The surface this antibody covered on Cas2 1, a CRISPR-associated endoribonuclease from Francisella tularensis subsp. novicida, was mostly helical: a hydrophobic patch of isoleucine and leucine, bordered by tyrosines, small polar groups and basic side chains. All structures and binding outcomes here were computed, not measured.

Target sequence: MQLRKEYLIAYDIEDNKTRTIIYKQLLAYGLKAVQKSVFWGYVSIAELNAIKRLFDSSLTISDKVFITRVNMHEQKLDYSFGYDDKTFKDWDEYGHI

Starting Fv: VH: QVQLVQSGAEVKKPGASVKVSCKGSGYTYTFYLIHWVRQAPGQRLEWIGEIFSVPGVAKYNQKFKGRVTLTVDISASTAYMELSSLRSEDTAVYYCARLVPSDTDEIWGQGTLVTVSS VL: DVVMTQSPLSLPVTPGEPASISCRSSQSLLFDGRDNLLNWYLQKPGQSPQLLIYGASSRASGVPDRFSGSGSGTDFTLKISRVEAEDVGVYYCMQDLVVPYTFGQGTKVEIK

Modelled complex:
């Protein structure tokens, strides 16, 4: 099994069709939609690089995306509202890689 | 010009399998989504499943679970749909359609007639 | 499964006149509070389907201005402002929100 690390991905994509396909694509990597256009979860370095290439080939100059390493699984959030206590902890139920 | 070319018509007996290919030509993308859709004579279009070229993950219409396998060979720009345990009601024209994230265009193959008869 | 219901199923039209096709879904197609995942296709005689409208109202590349889509939630409409001879064929609505994705019955448009 490949080592996976925890990421947060947020994007602002103008075209409706591109936005929908990207959403479905990120779900295919096992990421979880935690807000509109915000994904959280674990991916390997190979998967992360594929996601970066996906964005490079798919987005236009008017679009925005960032991907950042996070530790929301282990660290208490400084603030949250509207989230279940287990939102950023569900991955542990399926194991570590 | 970009095209999707599907493999030729097939005649199969009940219980057999069929594998339909869908080859992109002209210009190819690394990241795309392939839908597979069929149309039985006189019937509406029916979605079979979809597969992302990367990471090669498929989703299936549960109606076909256990009988359909979708795959992609990125280096050959070719998608495949394999349908096993064929029945007479599987007689239909089978289509592939390609979507890319950066393009509103949706390209369809010409269709492949699969006839299942004894 | 999400049931897609079109009306009418047969639509004879006079060239130059408007046409309207209704599509109703058994559940809301509104995705993420923003996008309605409803598509319209035309299948001309002897051809593969072609995308006309995506996201309920956005025209696909190369689709003439006479085609327009509208609606939200569960009720959607395709309009052709002035029907031309090349517009004959079967029109399908399709939802791509909930797996399995599903099509309407089709509306056969014919020139009188």
């Amino acid at each position: 099994m490949q080592l996976r690390k925890e990421y947060l991905i947020a994007y602002d994509i103008e075209d409706n069709k591109t936005r929908t396909i990207i959403y479905k694509q990120l779900l295919a990597y096992g990421l979880k939609a935690v807000q509109k256009s915000v994904f959280w979860g674990y991916v390997s370095i190979a998967e992360l690089n594929a996601i970066k290439r996906l964005f490079d080939s798919s987005l236009t100059i008017s679009d925005k995306v960032f991907i950042t390493r996070v530790n929301m699984h282990e660290q208490k959030l400084d603030y949250s509202f509207g989230y279940d206590d287990k939102t950023f902890k569900d991955w542990d139920e399926y194991g570590h890689i | 010009q970009v095209q999707l070319v599907q493999s030729g018509a097939e005649v199969k007996k009940p219980g057999a399998s069929v594998k339909v290919s869908c080859k992109g030509s002209g210009y190819t993308y690394t990241f795309y989504l392939i839908h597979w859709v069929r149309q039985a004579p006189g019937q509406r279009l029916e979605w079979i499943g979809e597969i992302f070229s990367v990471p090669g993950v498929a989703k299936y219409n549960q109606k076909f679970k256990g009988r359909v396998t979708l795959t992609v060979d990125i280096s050959a720009s070719t998608a495949y749909m394999e349908l096993s345990s064929l029945r007479s009601e599987d007689t239909a024209v089978y289509y592939c359609a390609r979507l890319v994230p950066s393009d509103t265009d949706e390209i369809w193959g010409q269709g492949t007639l699969v006839t299942v008869s004894s | 499964d999400v049931v897609m219901t079109q009306s009418p199923l047969s639509l004879p039209v006079t060239p130059g006149e408007p046409a309207s096709i209704s599509c109703r879904s058994s559940q809301s197609l509104l995705f993420d509070g923003r996008d309605n995942l409803l598509n319209w296709y035309l299948q001309k005689p002897g051809q593969s389907p072609q995308l006309l409208i995506y996201g309920a109202s956005s025209r696909a590349s190369g689709v003439p201005d006479r085609f327009s889509g509208s609606g939200s939630g569960t009720d959607f409409t395709l309009k052709i402002s002035r029907v031309e001879a090349e517009d004959v064929g079967v029109y399908y609505c399709m939802q791509d929100l909930v797996v399995p994705y599903t099509f309407g019955q089709g509306t056969k448009v014919e020139i009188k």

Numbering is sequential along each chain, not by an antibody scheme. Residues tagged VH or VL belong to the antibody, and untagged numbered residues to the target. Each round applied its swaps to the parent, the best design so far.

Round 1, VH S102T, was predicted to compromise affinity. VH Ser102 in CDR-H3 had rested against Ser58, and the variant could not be placed with confidence. Threonine adds only a methyl, but its branching may have been awkward for this loop.

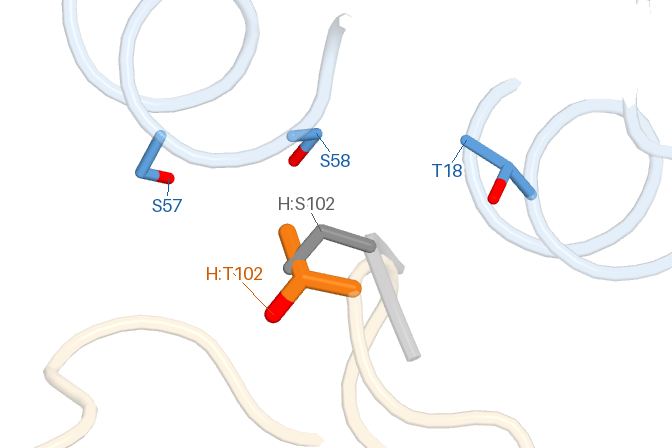
VH S102T near Thr18, Ser57 and Ser58, with the old side chain gray, the new one orange and target residues blue. Each close-up shows one of several predicted models, with close polar atoms joined by dashes; the text counts only contacts that most of the models share.

In round 2, VH F31K came out behind the parent in predicted affinity. The CDR-H1 phenylalanine had lain against Ala50, Arg53 and Leu54. No reliable pose emerged for lysine, but trading a ring for a positive charge beside an arginine and a leucine was plausibly a poor exchange.

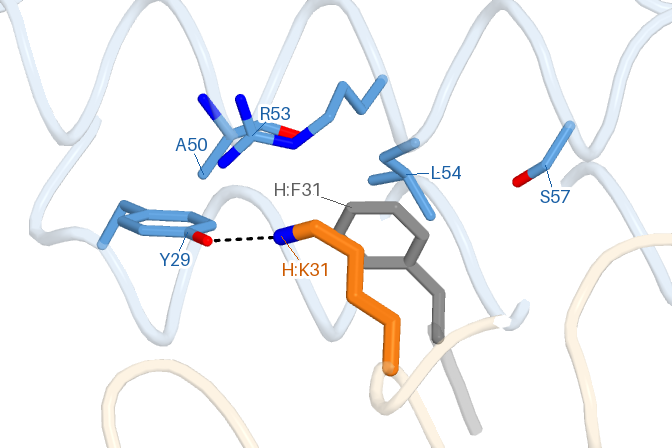
VH F31K near Ala50, Arg53 and Leu54.

The computed affinity conferred by VH P101L in round 3 trailed the parent's. This CDR-H3 proline had touched Ile21 and Leu54 while its backbone hydrogen-bonded to Thr18. The variant's pose was uncertain. Since leucine is also hydrophobic, proline's compact shape or backbone restraint may have been what mattered.

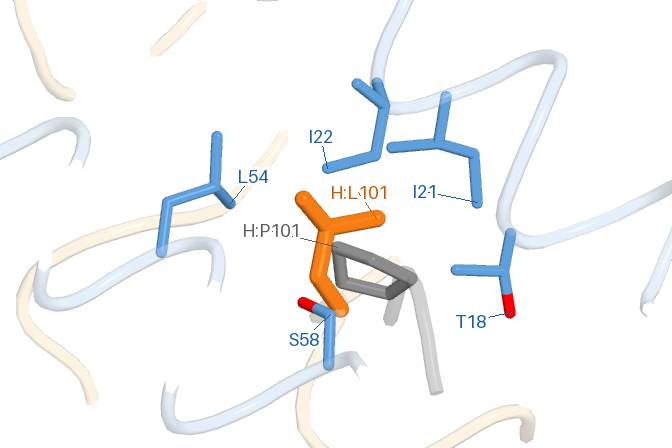
VH P101L near Thr18, Ile21 and Leu54.

Round 4 combined VH F31L + VH F52L + VH P101R, and modelled binding moved downward. Gone were the ring on Leu54, the CDR-H2 ring spanning Lys24, Gln25 and Ala28, and the proline on Ile21. With no trustworthy structure and simultaneous swaps, the cost could not be assigned.

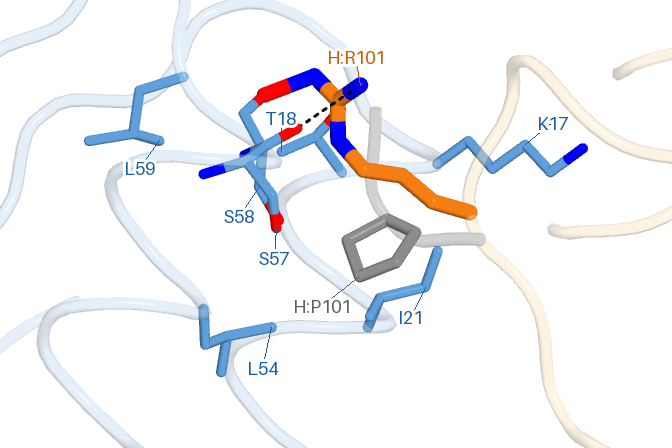
VH P101R near Lys17, Ile21, Leu54 and Ser58.

Round 5, VH S102T + VH T104S + VL R34G, was predicted to weaken affinity. In the parent, VH Ser102 met Ser58, the VH Thr104 backbone bonded to Lys17, and VL Arg34 lay against Arg19 despite their like charges. Any relief from removing that repulsion was apparently outweighed, though no dependable pose showed how.

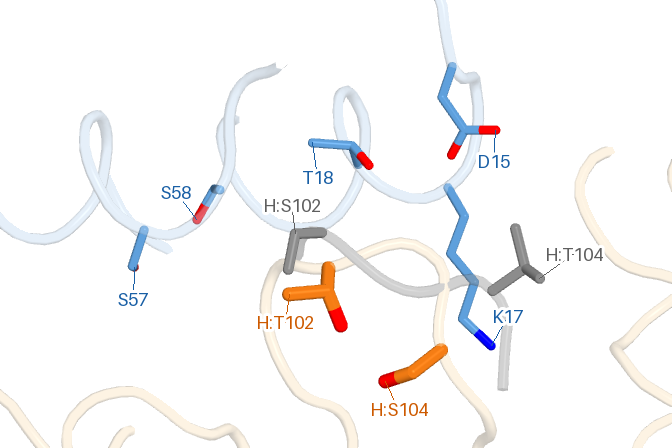
VH S102T + VH T104S near Lys17, Thr18 and Ser58.

In round 6, VH V100A + VL F31L + VL G55S came out far ahead in predicted affinity and became the parent. Leucine at VL 31 kept the phenylalanine's contact with Tyr23. VH 100 only grazed Ile21, and VL 55 only grazed Asn16, before and after. Packing was actually lost between VH Leu99 and Lys17, VH Ser102 and Ser58, and VL Tyr54 and Asn16. The contacts did not explain the gain, and no single swap could claim it.

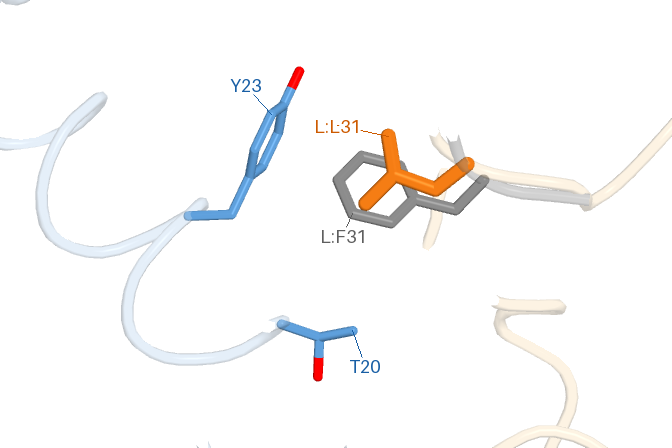
VL F31L near Thr20 and Tyr23.

The computed affinity with VH F31H in round 7 exceeded the parent's, so the swap was kept. Histidine held on to Ala50 and Leu54, exchanged Arg53 for Gln25, and hydrogen-bonded to Tyr29, which VH Val54 now also touched. A flat ring with polar nitrogens seemed to suit this boundary between hydrophobic and polar surface, offering a bond that phenyl cannot and a shape that lysine lacks.

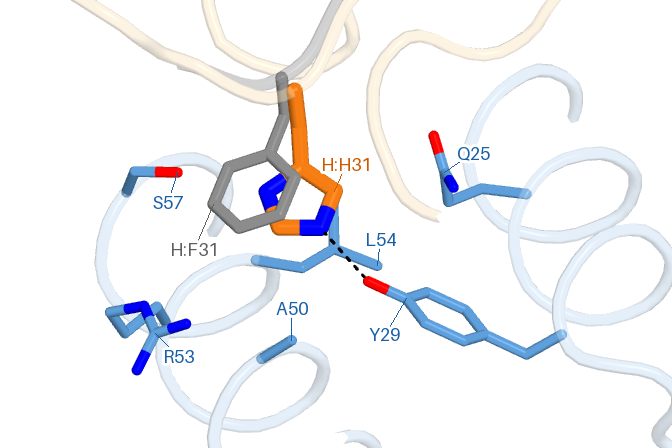
VH F31H near Gln25, Tyr29, Ala50 and Leu54.

After VH H31F + VH S102T + VL S58N in round 8, modelled binding fell. The restored phenylalanine sat on Arg53, Leu54 and Ser57 without the Tyr29 bond, and the threonine made only glancing contact. VL Ser58 had hydrogen-bonded to Asn16, which its replacement scarcely reached. Either lost bond could have contributed, although VL Asp35 picked up a bond to Asn16.

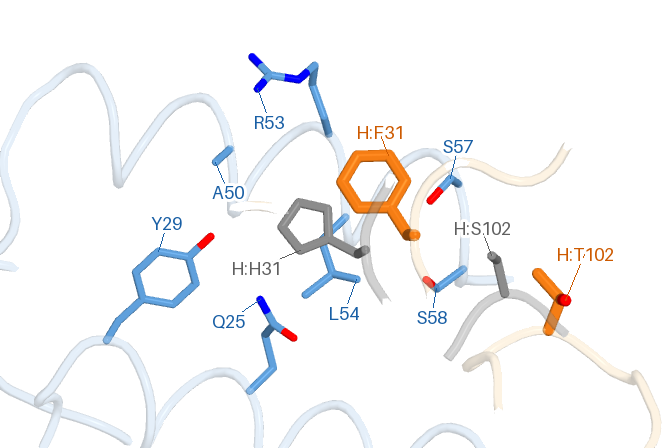
VH H31F + VH S102T near Tyr29, Arg53, Leu54 and Ser57.

Round 9, VL V99T, was predicted to leave affinity about unchanged, and the parent stayed. Neither side chain at this CDR-L3 position engaged the target consistently, which probably explained why a hydroxyl could replace a methyl.

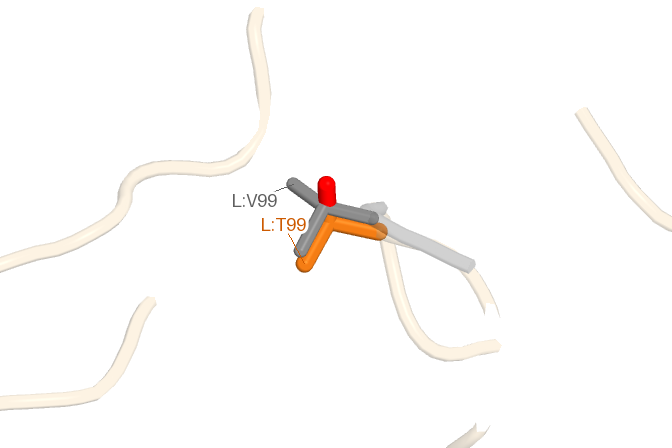
VL V99T, with no target residue close enough to draw.

In round 10, VL L30I came out roughly even in predicted affinity and was not kept. Neither isomer had a lasting contact from this CDR-L1 position. New packing elsewhere, including VL Leu31 on Thr20, brought no evident advantage.

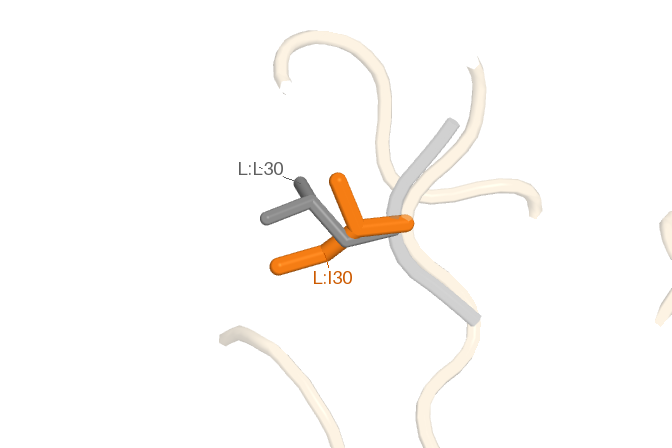
VL L30I, with no target residue close enough to draw.

The computed affinity of VH P55G + VH S102T + VH T104D in round 11 trailed the parent's. VH Pro55 had covered Ala28 and Tyr29, whereas glycine offered a backbone bond to Gln25. Both new CDR-H3 residues bonded to Lys17 through their backbones, but the aspartate formed no salt bridge. VH His31 and VH Val54 also lost their Tyr29 interactions, so disruption around that tyrosine may have outweighed the new bonds.

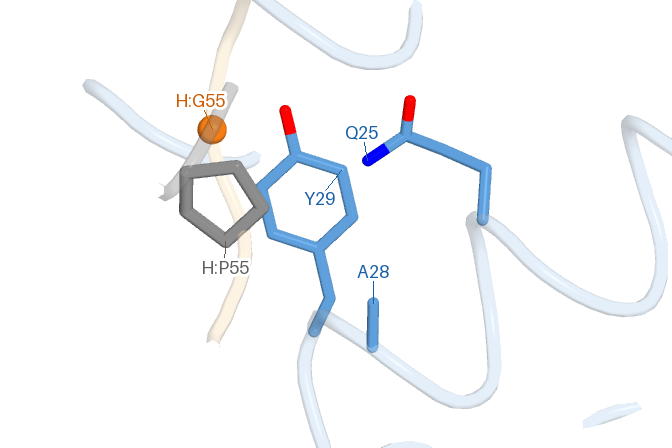
VH P55G near Gln25, Ala28 and Tyr29.

With VL D32Y in round 12, modelled binding moved downward. The aspartate had simply leaned on Lys36. Tyrosine reached Tyr23, Ala33 and Lys36, with hydrogen bonds to the latter two, while VL Leu37 left Thr20. The richer contacts did not explain the decline; perhaps a negative charge near Lys36 was worth more.

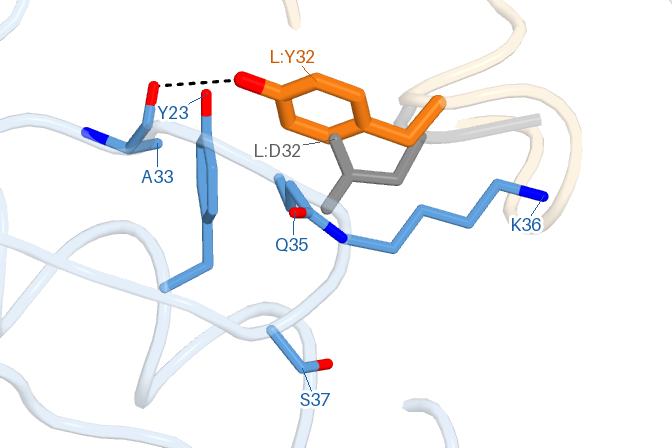
VL D32Y near Tyr23, Ala33 and Lys36.

Round 13, VH V57M + VL R34W + VL S58T, was predicted to compromise affinity. Methionine made firmer contact with Ala28 than valine had, tryptophan lay on Lys36 where arginine had faced Arg19, and threonine preserved the Asn16 bond. These looked harmless, leaving the cause unclear, though VH Pro101 lost contact with Ser58 and VL Asp35 with Thr20.

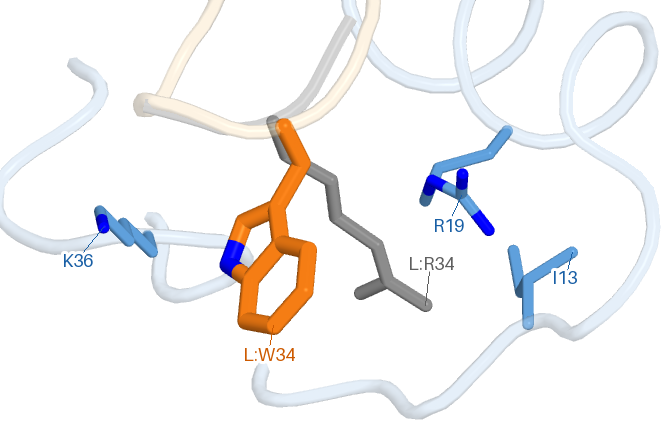
VL R34W near Ile13, Arg19 and Lys36.

In round 14, VH H31F + VH S102T + VL L31F came out far behind in predicted affinity. VH 31 again gave up its Tyr29 bond, the threonine touched Ser58, and VH Pro101 slipped off Ile22 and Leu54. VL 31 contacted Tyr23 either way. The steeper drop than in round 8 hinted that leucine was preferable there, without isolating that swap.

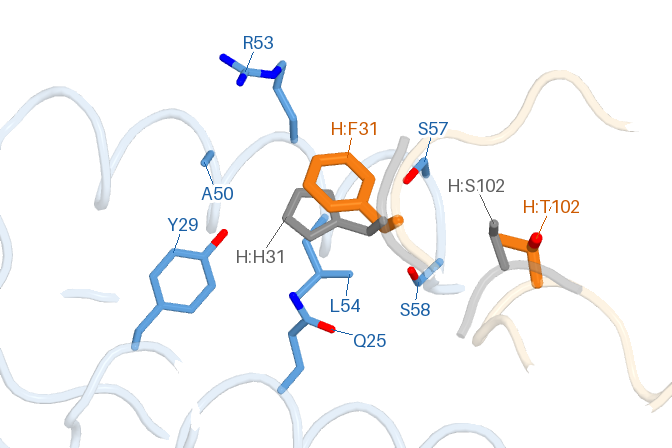
VH H31F + VH S102T near Tyr29, Arg53, Leu54 and Ser58.

The computed affinity conferred by VL D32G in round 15 trailed the parent's by a wide margin. A backbone bond to Lys36 replaced the aspartate's packing, and across the interface VH His31 lost Gln25, VH Val54 lost Tyr29 and VH Pro101 lost Leu54. With both a larger and a smaller neutral residue faring worse, the charge probably mattered, and glycine may also have loosened CDR-L1.

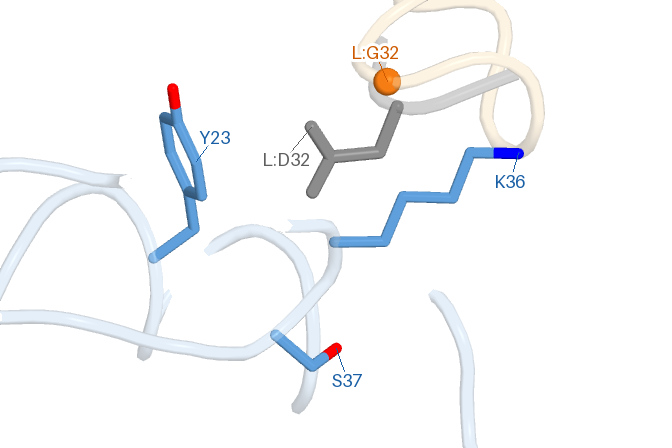
VL D32G near Tyr23, Lys36 and Ser37.

After VH H31L + VH A100G + VH P101R in round 16, modelled binding dropped sharply. Leucine kept none of the histidine's contacts, and glycine, like alanine, only brushed the target. Arginine stayed on Ile21 and hydrogen-bonded to Lys17, Ser57 and Ser58, but lacked proline's packing on Ile22 and Leu54. The new polar contacts apparently could not offset the combined losses.

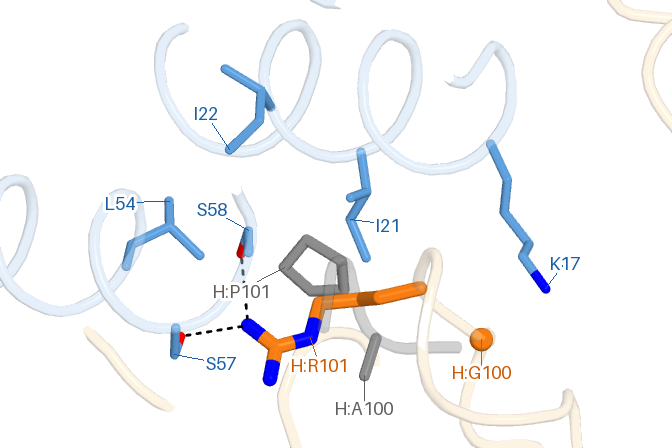
VH A100G + VH P101R near Ile21, Ile22, Leu54 and Ser57.

Round 17, VH L99I, was predicted to spare affinity without improving it, so the parent stayed. Isoleucine sat against Ile21 as leucine had, consistent with a site tolerant of different aliphatic shapes. Elsewhere, VL Tyr101 gained a bond to Lys24 and VH Pro101 lost touch with Ser58.

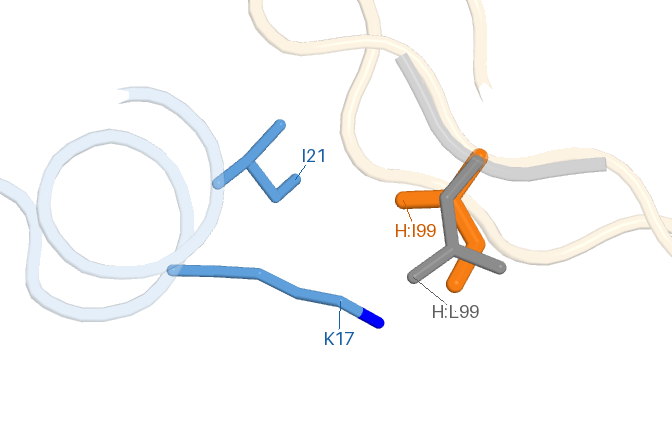
VH L99I near Lys17 and Ile21.

In round 18, VH L99V came out slightly ahead in predicted affinity and was kept. Valine preserved the Ile21 contact with one carbon fewer. It may have fitted a little more easily, but the contacts showed no clear reason for the small edge.

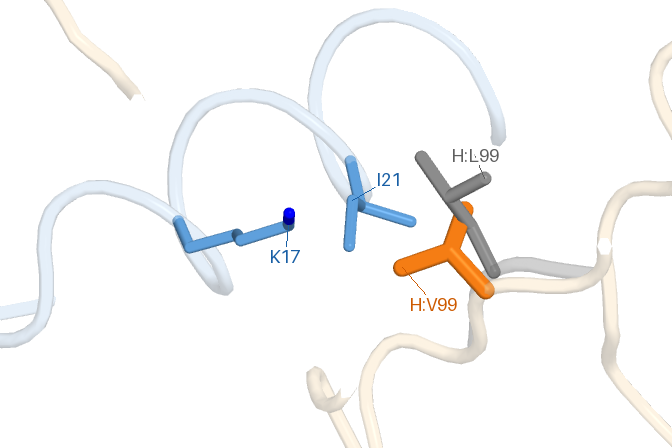
VH L99V near Lys17 and Ile21.

That made the best design VH F31H + VH L99V + VH V100A + VL F31L + VL G55S. It had a confidently modelled interface and was predicted to bind far better than the start.

Final Fv: VH: QVQLVQSGAEVKKPGASVKVSCKGSGYTYTHYLIHWVRQAPGQRLEWIGEIFSVPGVAKYNQKFKGRVTLTVDISASTAYMELSSLRSEDTAVYYCARVAPSDTDEIWGQGTLVTVSS VL: DVVMTQSPLSLPVTPGEPASISCRSSQSLLLDGRDNLLNWYLQKPGQSPQLLIYSASSRASGVPDRFSGSGSGTDFTLKISRVEAEDVGVYYCMQDLVVPYTFGQGTKVEIK

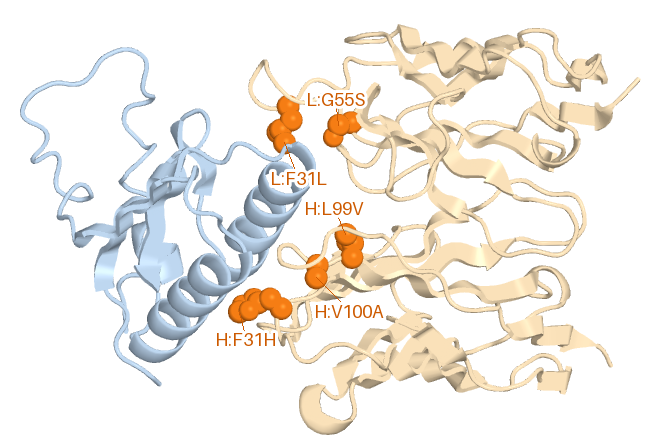
The final complex, with the target pale blue, the antibody pale orange and side chains that differ from the start as orange spheres.

For this target, the predictions favored a polar ring at VH 31, where histidine could pack against Ala50 and Leu54 while bonding to Tyr29. They favored proline at VH 101 over the Ile21, Ile22 and Leu54 patch, and an aliphatic residue at VH 99, with valine narrowly preferred. VH Phe52, VH Val54 and VH Pro55 covered the helix from Lys24 to Tyr29, though none was tested alone.

On the light chain, they favored aspartate at VL 32 beside Lys36. The best model also retained salt bridges from VL Asp35 to Arg19 and VL Asp96 to Lys24, and had VL Ser58 bonded to Asn16. VH Ala100, VL Leu31 and VL Ser55 were supported as a set.

The things to avoid, by these predictions, were lysine or a return to phenylalanine at VH 31, bulkier replacements for VH Pro101, loss of the acid at VL 32, and threonine at VH 102, which lost alone and in every combination tried. Extra contacts were a poor guide by themselves, since several variants gained hydrogen bonds and still fell in predicted affinity.